Mutating a nanobody against an EfeO-type cupredoxin-like protein

The target is an EfeO-type cupredoxin-like domain-containing protein: MGACRLIGAVGLMIALQVAGTQAADVAQPVPPFVVPMAADGVQRATIILDSYSYTPNHVIVEAGKPVELTLTSVTTITPHNFIIKELSVEQDVSAGKTITIKFTPTQTGTFPIYCDKRLWPLPSHRNKGMEGKFEVK

The starting nanobody, numbered sequentially rather than by an antibody scheme, is: QVQLQESGGGLVQAGGSLRLSCAASGSTSGIYFWGWYRQAPGKLRELVAAILNSGRTFYADSVKGRFTISRDNAKNTVYLQMNSLKAEDTAVYYCNAISFSGGSQDNYWGQGTQVTVSS

Predicted complex (target, then binder):
């Protein structure tokens, strides 16, 4: 008798919480992307820049081979950039723009990707989560 | 693999409306970005509108307030409603989808649909 009353009320509240918030509003993280070598020997990836994020945010390439990154910003106003300081990659990506960059990394390791844009006194875009990893094997 | 098919292009008078559709076939569960691009003769392909897996949308300044992107997940279809069309909207419109599944990024393009706006 008491179990039927508890199940009815608890079931409705639990179902609403699960259905309403966790599936719809948060983009799922993309796993680490091992960039395949194209038939022409180039390692190609596309990275979407959005409100303080890179997607994918962990990119893995082979050293000594050309890399081509297509950077597409889907922000309306906010400018971003794409910085891998240790590899001397610094690219501004204006709101709504698509830019293709090409480089050949020779230094192996795992290097930060980040956006250094900031409007004081707000947190930097990096501190808001606009960062990732560029891994060279 | 995903195949994208655009439809809904054609000839329309300035001030008119068109609705483009991009139907996806194949495994679509990993798609996190849908984009409409356009390319006019002699110009670079430009992003016009996008919708992310989160439901967030983007519009180029040249189309903001006139174009609306939407997604019907049950039909695996993305739409571009184009209102108040202008001559400068004349272009081939391409659907783009980017997926990530099984450690692989796949970048899909449709064949394009012509939109021609006459004055």
């Amino acid at each position: 008798m008491g179990a039927c009353r508890l199940i009815g009320a608890v079931g409705l509240m639990i179902a609403l919480q699960v259905a309403g918030t966790q599936a719809a509003d948060v983009a799922q993280p993309v796993p680490p992307f091992v960039v395949p070598m194209a038939a022409d020997g180039v390692q190609r990836a596309t990275i979407i820049l959005d409100s303080y994020s890179y997607t994918p945010n962990h990119v893995i390439v082979e050293a000594g081979k050309p890399v081509e990154l297509t950077l597409t910003s889907v922000t309306t106003i906010t400018p971003h950039n794409f910085i891998i300081k240790e590899l001397s990659v610094e690219q501004d990506v204006s709101a709504g723009k698509t830019i293709t960059i090409k480089f050949t990394p020779t230094q192996t390791g795992t290097f930060p990707i980040y956006c250094d844009k900031r409007l004081w006194p707000l947190p930097s875009h990096r501190n808001k989560g606009m960062e990732g990893k560029f891994e060279v094997k | 693999q995903v195949q994208l098919q655009e439809s809904g292009g054609g000839l329309v008078q300035a001030g008119g409306s068109l609705r483009l559709s991009c139907a996806a076939s194949g495994s679509t569960s990993g798609i996190y970005f849908w984009g409409w691009y356009r390319q006019a003769p002699g110009k670079l392909r430009e992003l016009v509108a996008a919708i992310l897996n989160s439901g967030r949308t983007f519009y180029a300044d040249s189309v903001k307030g006139r174009f609306t992107i939407s997604r019907d997940n049950a039909k695996n279809t993305v739409y571009l409603q184009m209102n108040s069309l202008k001559a400068e909207d004349t272009a081939v419109y391409y659907c783009n989808a980017i997926s990530f599944s099984g450690g692989s990024q796949d970048n899909y393009w449709g064949q394009g649909t012509q939109v021609t706006v006459s004055s």

All the structures and changes in binding here are computed predictions, not measurements.

The first round makes T28I in the binder's CDR1, and predicted binding is stronger. Neither threonine nor isoleucine keeps up a contact with the target, so any benefit looks indirect. Binder Y32 gains a hydrogen bond to target T55, and binder F100 trades target P31 and F33 for packing against that same threonine. T28I enters the baseline.

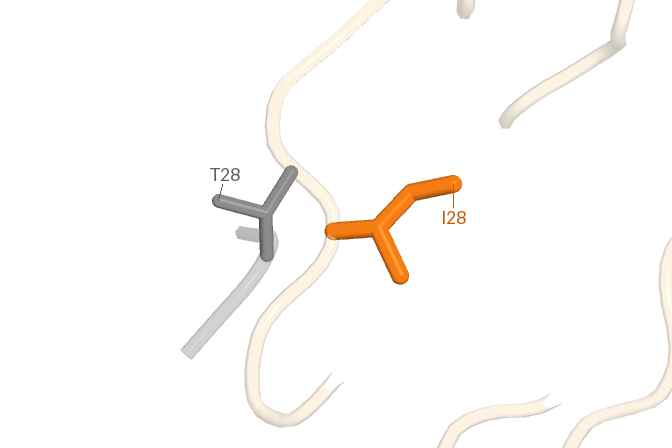
T28I, with no target residue near enough to draw; in the close-ups, old side chains are gray, new ones orange and target residues blue. Dashes in these pictures mark polar contacts in a single prediction; the description keeps to bonds found in a majority of the models.

Carrying Y32W, the binder is predicted to hold the target more weakly than the baseline does. The tyrosine lies against target I48 and T55 and hydrogen-bonds to T55. Tryptophan, larger and without the hydroxyl, settles on target A27, Q28 and V30 instead, apparently a poor exchange. Y32 stays.

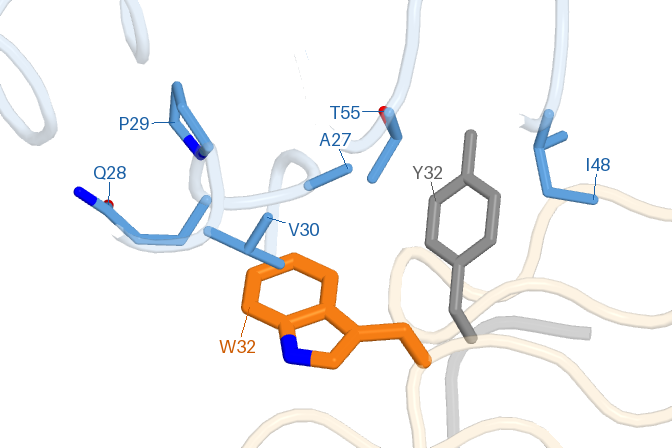
Y32W with target A27, Q28, V30, I48 and T55.

F100W, in CDR3, should come out far behind the baseline. The phenylalanine rests on target V30, T55 and P56, whose nonpolar groups suit a plain aromatic ring. With tryptophan, the binder can no longer be placed reliably on the target. The indole may be too big, though there is no dependable structure to check this against, and F100 is kept.

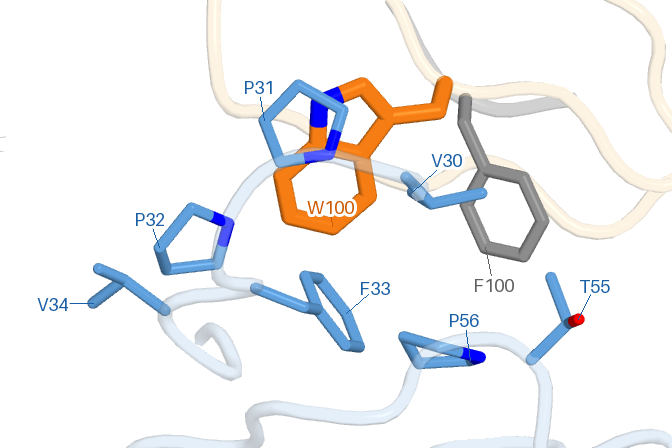
F100W with target V30 through V34, T55 and P56.

The binder's CDR2 is changed by L52F, and what follows is a large predicted impairment. Leucine only grazes target D50 and V74, yet the phenylalanine variant has no convincing binding mode. A lightly engaged position can still be an awkward place for a rigid ring, which may be the trouble here. Leucine remains.

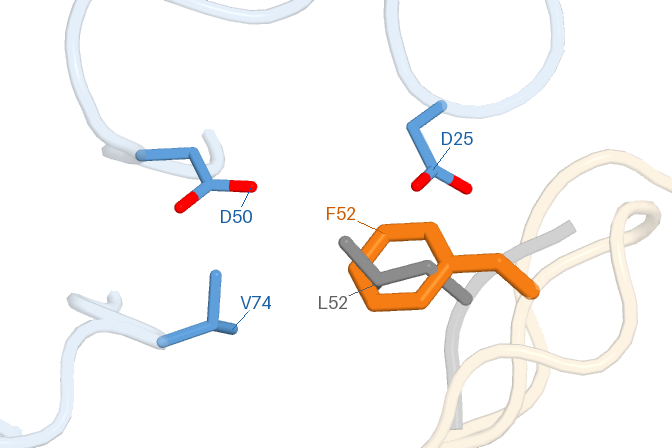
L52F with target D25, D50 and V74.

Set against the baseline, the Q105W variant is predicted to bind much tighter. This CDR3 glutamine leans on target F33 and T46 and hydrogen-bonds to the T46 backbone. Tryptophan keeps target F33, reaches T55 and P56, and bonds to the backbone of target P31 instead. An indole plausibly suits the spot because it offers a broad face to aromatic and proline rings while still donating a hydrogen bond.

The whole binder also shifts, bringing its framework Y37 against target T72 and T98, with a hydrogen bond to T72. Binder Y32 loses its hydrogen bond to target T55, while target V74 loses packing from binder F33 and a backbone bond from binder R56. The gain may therefore owe something to the new seating as well. Q105W is carried forward.

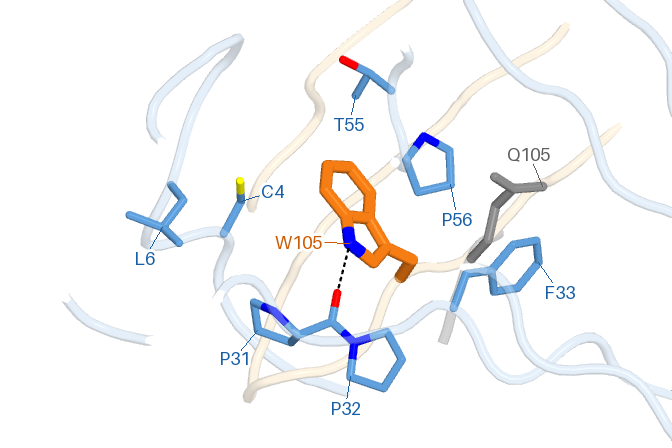
Q105W with target P31, P32, F33, T55 and P56.

The likely effect of I98V, in CDR3, is that binding gets much weaker. Isoleucine spans target T46 and I48, both strand residues, whereas valine, a carbon shorter, reaches only T46. The binder moves, and its N96 gains a hydrogen bond to target T46 as its W109 loses one. That extra carbon seems to help seat the binder, and I98 is retained.

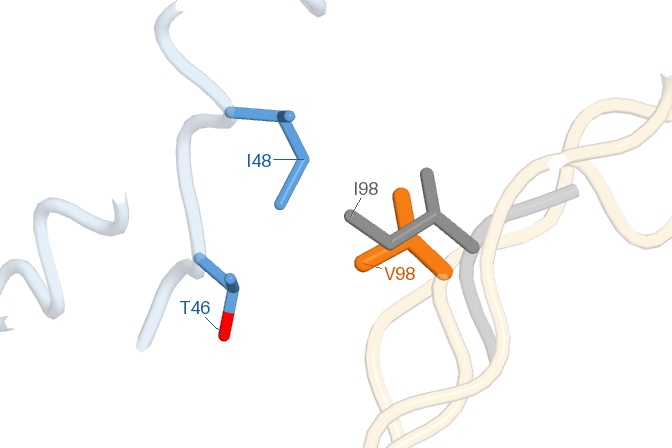
I98V with target T46 and I48.

Modelled binding after W105I is far weaker. Tryptophan covers target F33, T55 and P56 and bonds to the P31 backbone, while the isoleucine variant yields no trustworthy complex. A branched aliphatic side chain has neither the flat face nor the donor, so hydrophobicity alone appears insufficient. The baseline keeps W105.

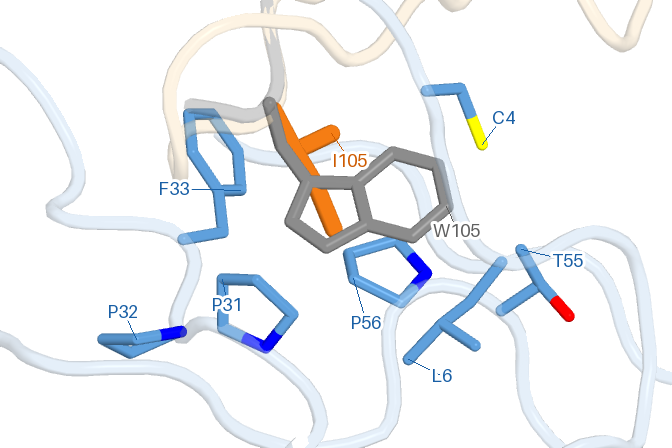
W105I laid onto the earlier design's pose, with target P31, F33, T55 and P56.

With F33L in its CDR1, the binder is expected to form a much weaker interaction than the baseline. Binder F33 sits against target I48, and with leucine in its place the binder's position becomes uncertain. Both side chains are hydrophobic, which suggests that the ring's size or shape matters, either at the contact or in supporting nearby loops. The mutation is dropped.

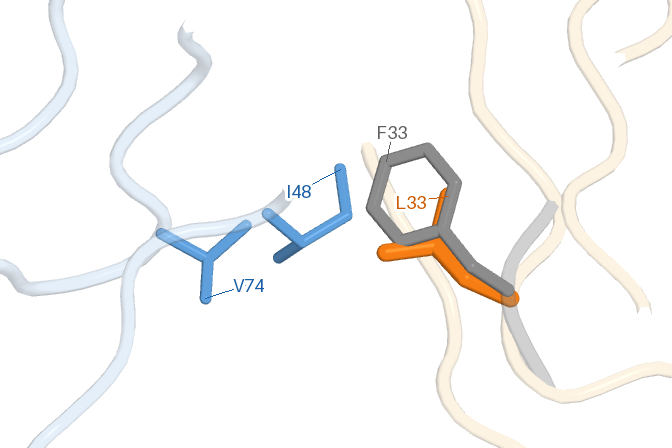
Binder F33L laid onto the earlier design's pose, with target I48 and V74.

If tested, G102A should come out about level with the baseline. Neither glycine nor alanine at this CDR3 position has a lasting hold on the target. The binder does shift, but the added methyl seems to be accommodated with little cost or benefit. The baseline is unchanged.

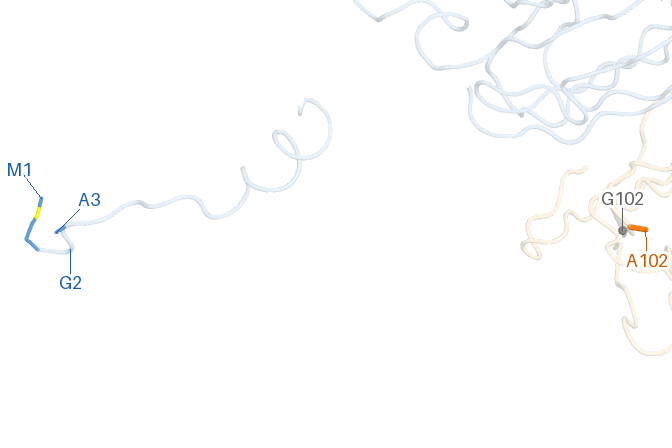
G102A with target M1, G2 and A3.

The mutation N53V, in CDR2, brings a large predicted loss of binding. Neither side chain engages the target consistently, but elsewhere binder Y32 leaves target I48, binder F58 leaves target T76, and binder N107 loses a hydrogen bond to target T46. Local contacts do not explain this, although a β-branched valine might disfavor a loop conformation that asparagine allows. N53 stays.

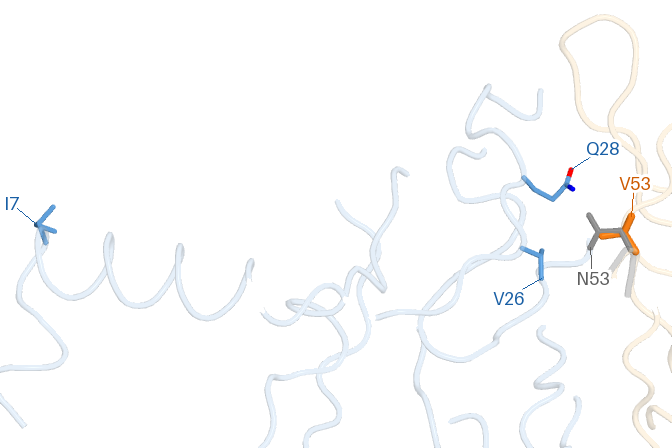
N53V with target I7, V26 and Q28.

Compared with the baseline, the N96S variant is computed to bind tighter. The asparagine, at the base of CDR3, just brushes target T46, and serine makes no persistent contact at all. What is new is a hydrogen bond from binder N107 to the backbone of target T46, so the smaller residue may let its neighbors settle more closely against the strand. N96S joins the baseline.

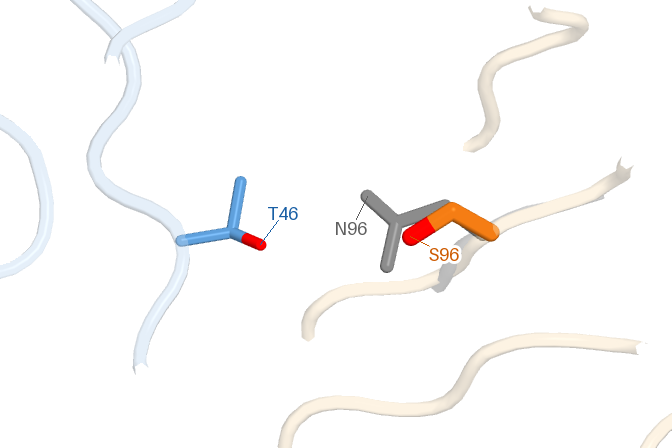
N96S with target T46.

N107T, in CDR3, is likely to weaken binding. The asparagine packs against target F33 and T46 and hydrogen-bonds to both the backbone and side chain of T46. Threonine only skims these residues, and binder W109 also loses its bond to target T46. A short hydroxyl side chain probably cannot replace the amide's reach and its separate donor and acceptor, and N107 is kept.

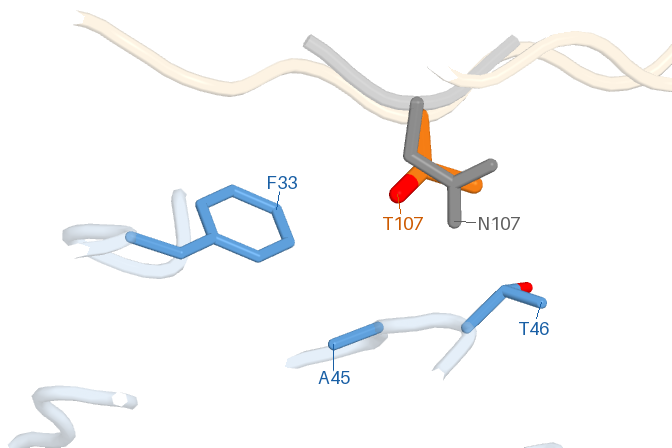
N107T with target F33, A45 and T46.

Predicted binding after L52Y is weaker. Where leucine hardly meets target D50 and V74, tyrosine hydrogen-bonds to D50, and binder F33 regains target V74. However, binder Y32 comes off target I48 and binder F58 off target T76. As with phenylalanine, a ring seems to sit badly here, with the hydroxyl perhaps offsetting part of the cost. L52 remains.

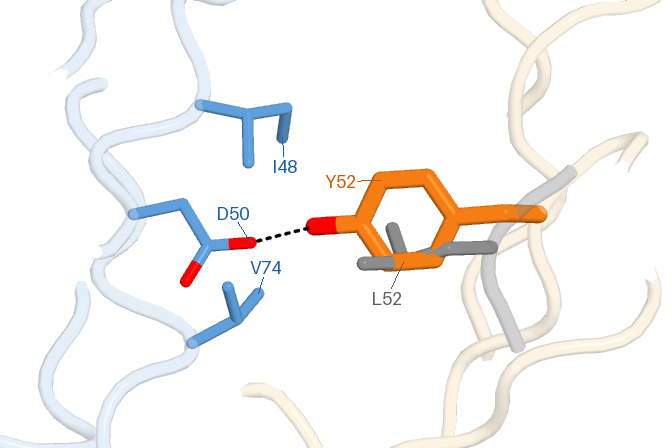
L52Y with target I48, D50 and V74.

Carrying I98A, the binder forms a far weaker modelled interaction than the baseline. Alanine gives up isoleucine's packing on target T46 and I48 altogether. Hydrogen bonds go too, from binder W105 to the target P31 backbone and from binder N107 and W109 to target T46. Together with the valine result, this suggests that the full isoleucine supports the polar contacts around it. I98 stays.

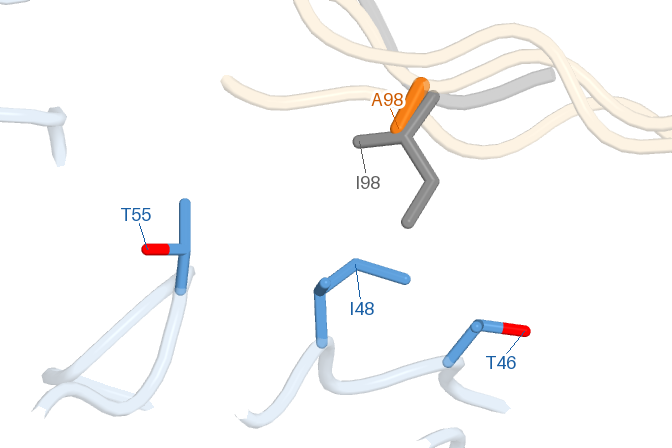
I98A with target T46, I48 and T55.

W105G is expected to fall behind the baseline. The tryptophan here covers target V30, F33, T55 and P56 and bonds to the P31 backbone, whereas glycine makes only glancing contact with target P31 through F33. Binder F100 picks up target T55 and P56, which may cushion the loss. Glycine perhaps leaves room for this where isoleucine does not, though the two are judged against different baselines. W105 is retained.

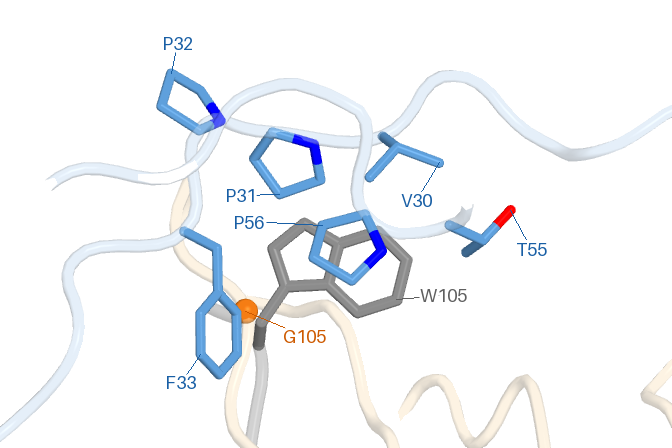
W105G with target V30 through F33, T55 and P56.

The binder is changed by A50P, at the start of CDR2, and predicted binding suffers. Alanine and proline both touch target V74 only lightly, and binder R56 actually gains a hydrogen bond to that residue's backbone. The contacts do not account for the loss, but proline lacks a backbone NH and may strain the binder's own strand. The mutation is not kept.

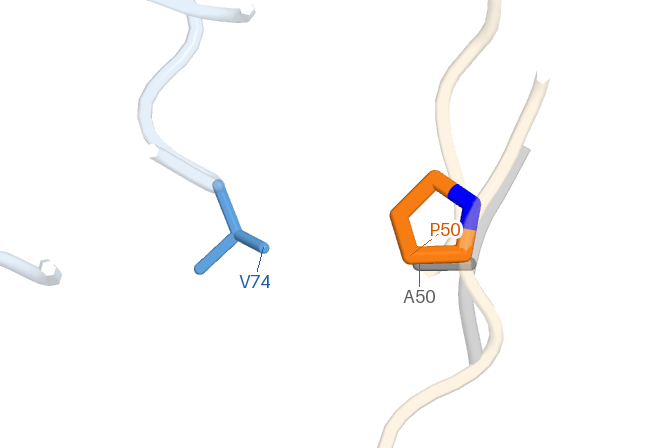
A50P with target V74.

The best design overall is T28I+N96S+Q105W, with a confidently modelled interface and far better predicted binding than the start: QVQLQESGGGLVQAGGSLRLSCAASGSISGIYFWGWYRQAPGKLRELVAAILNSGRTFYADSVKGRFTISRDNAKNTVYLQMNSLKAEDTAVYYCSAISFSGGSWDNYWGQGTQVTVSS

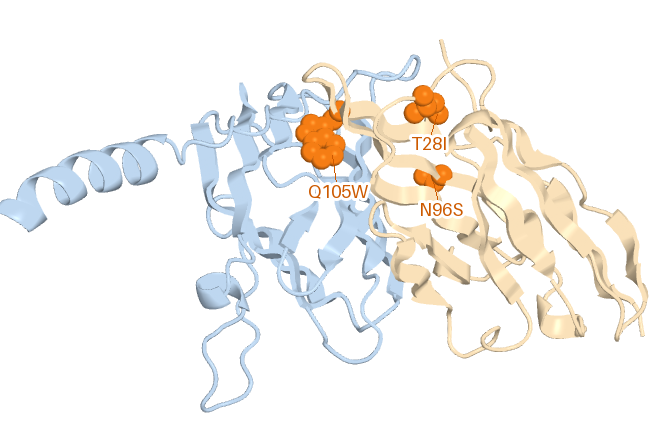
The final complex, with the target pale blue, the binder pale orange and the side chains of T28I+N96S+Q105W as orange spheres.

Against this target, the predictions favor a CDR3 that combines aromatic packing with hydrogen bonds to exposed backbone. Binder position 105 does best with tryptophan, spread over target V30, F33, T55 and P56 and bonded to P31, while position 100 prefers phenylalanine against target V30 and P31. Position 98 needs the full length of isoleucine across target T46 and I48, and position 107 favors an asparagine amide, which joins binder W109 in bonding to target T46. Serine at binder position 96 and isoleucine at 28 appear to help indirectly.

Around this center, the predictions favor keeping binder Y32 and F33 on target I48. The modelled interface also includes a salt bridge from binder R56 to target D50, binder F58 on target V74, T76 and G96, and framework Y37 and L47 on target T72, though no round mutates these. The binder changes to avoid are tryptophan at 32 or 100, aromatic rings at 52, shorter side chains at 98 or 107, and removing the ring at 33 or 105. Proline at 50 and valine at 53 are disfavored too, even though those positions have little or no contact with the target.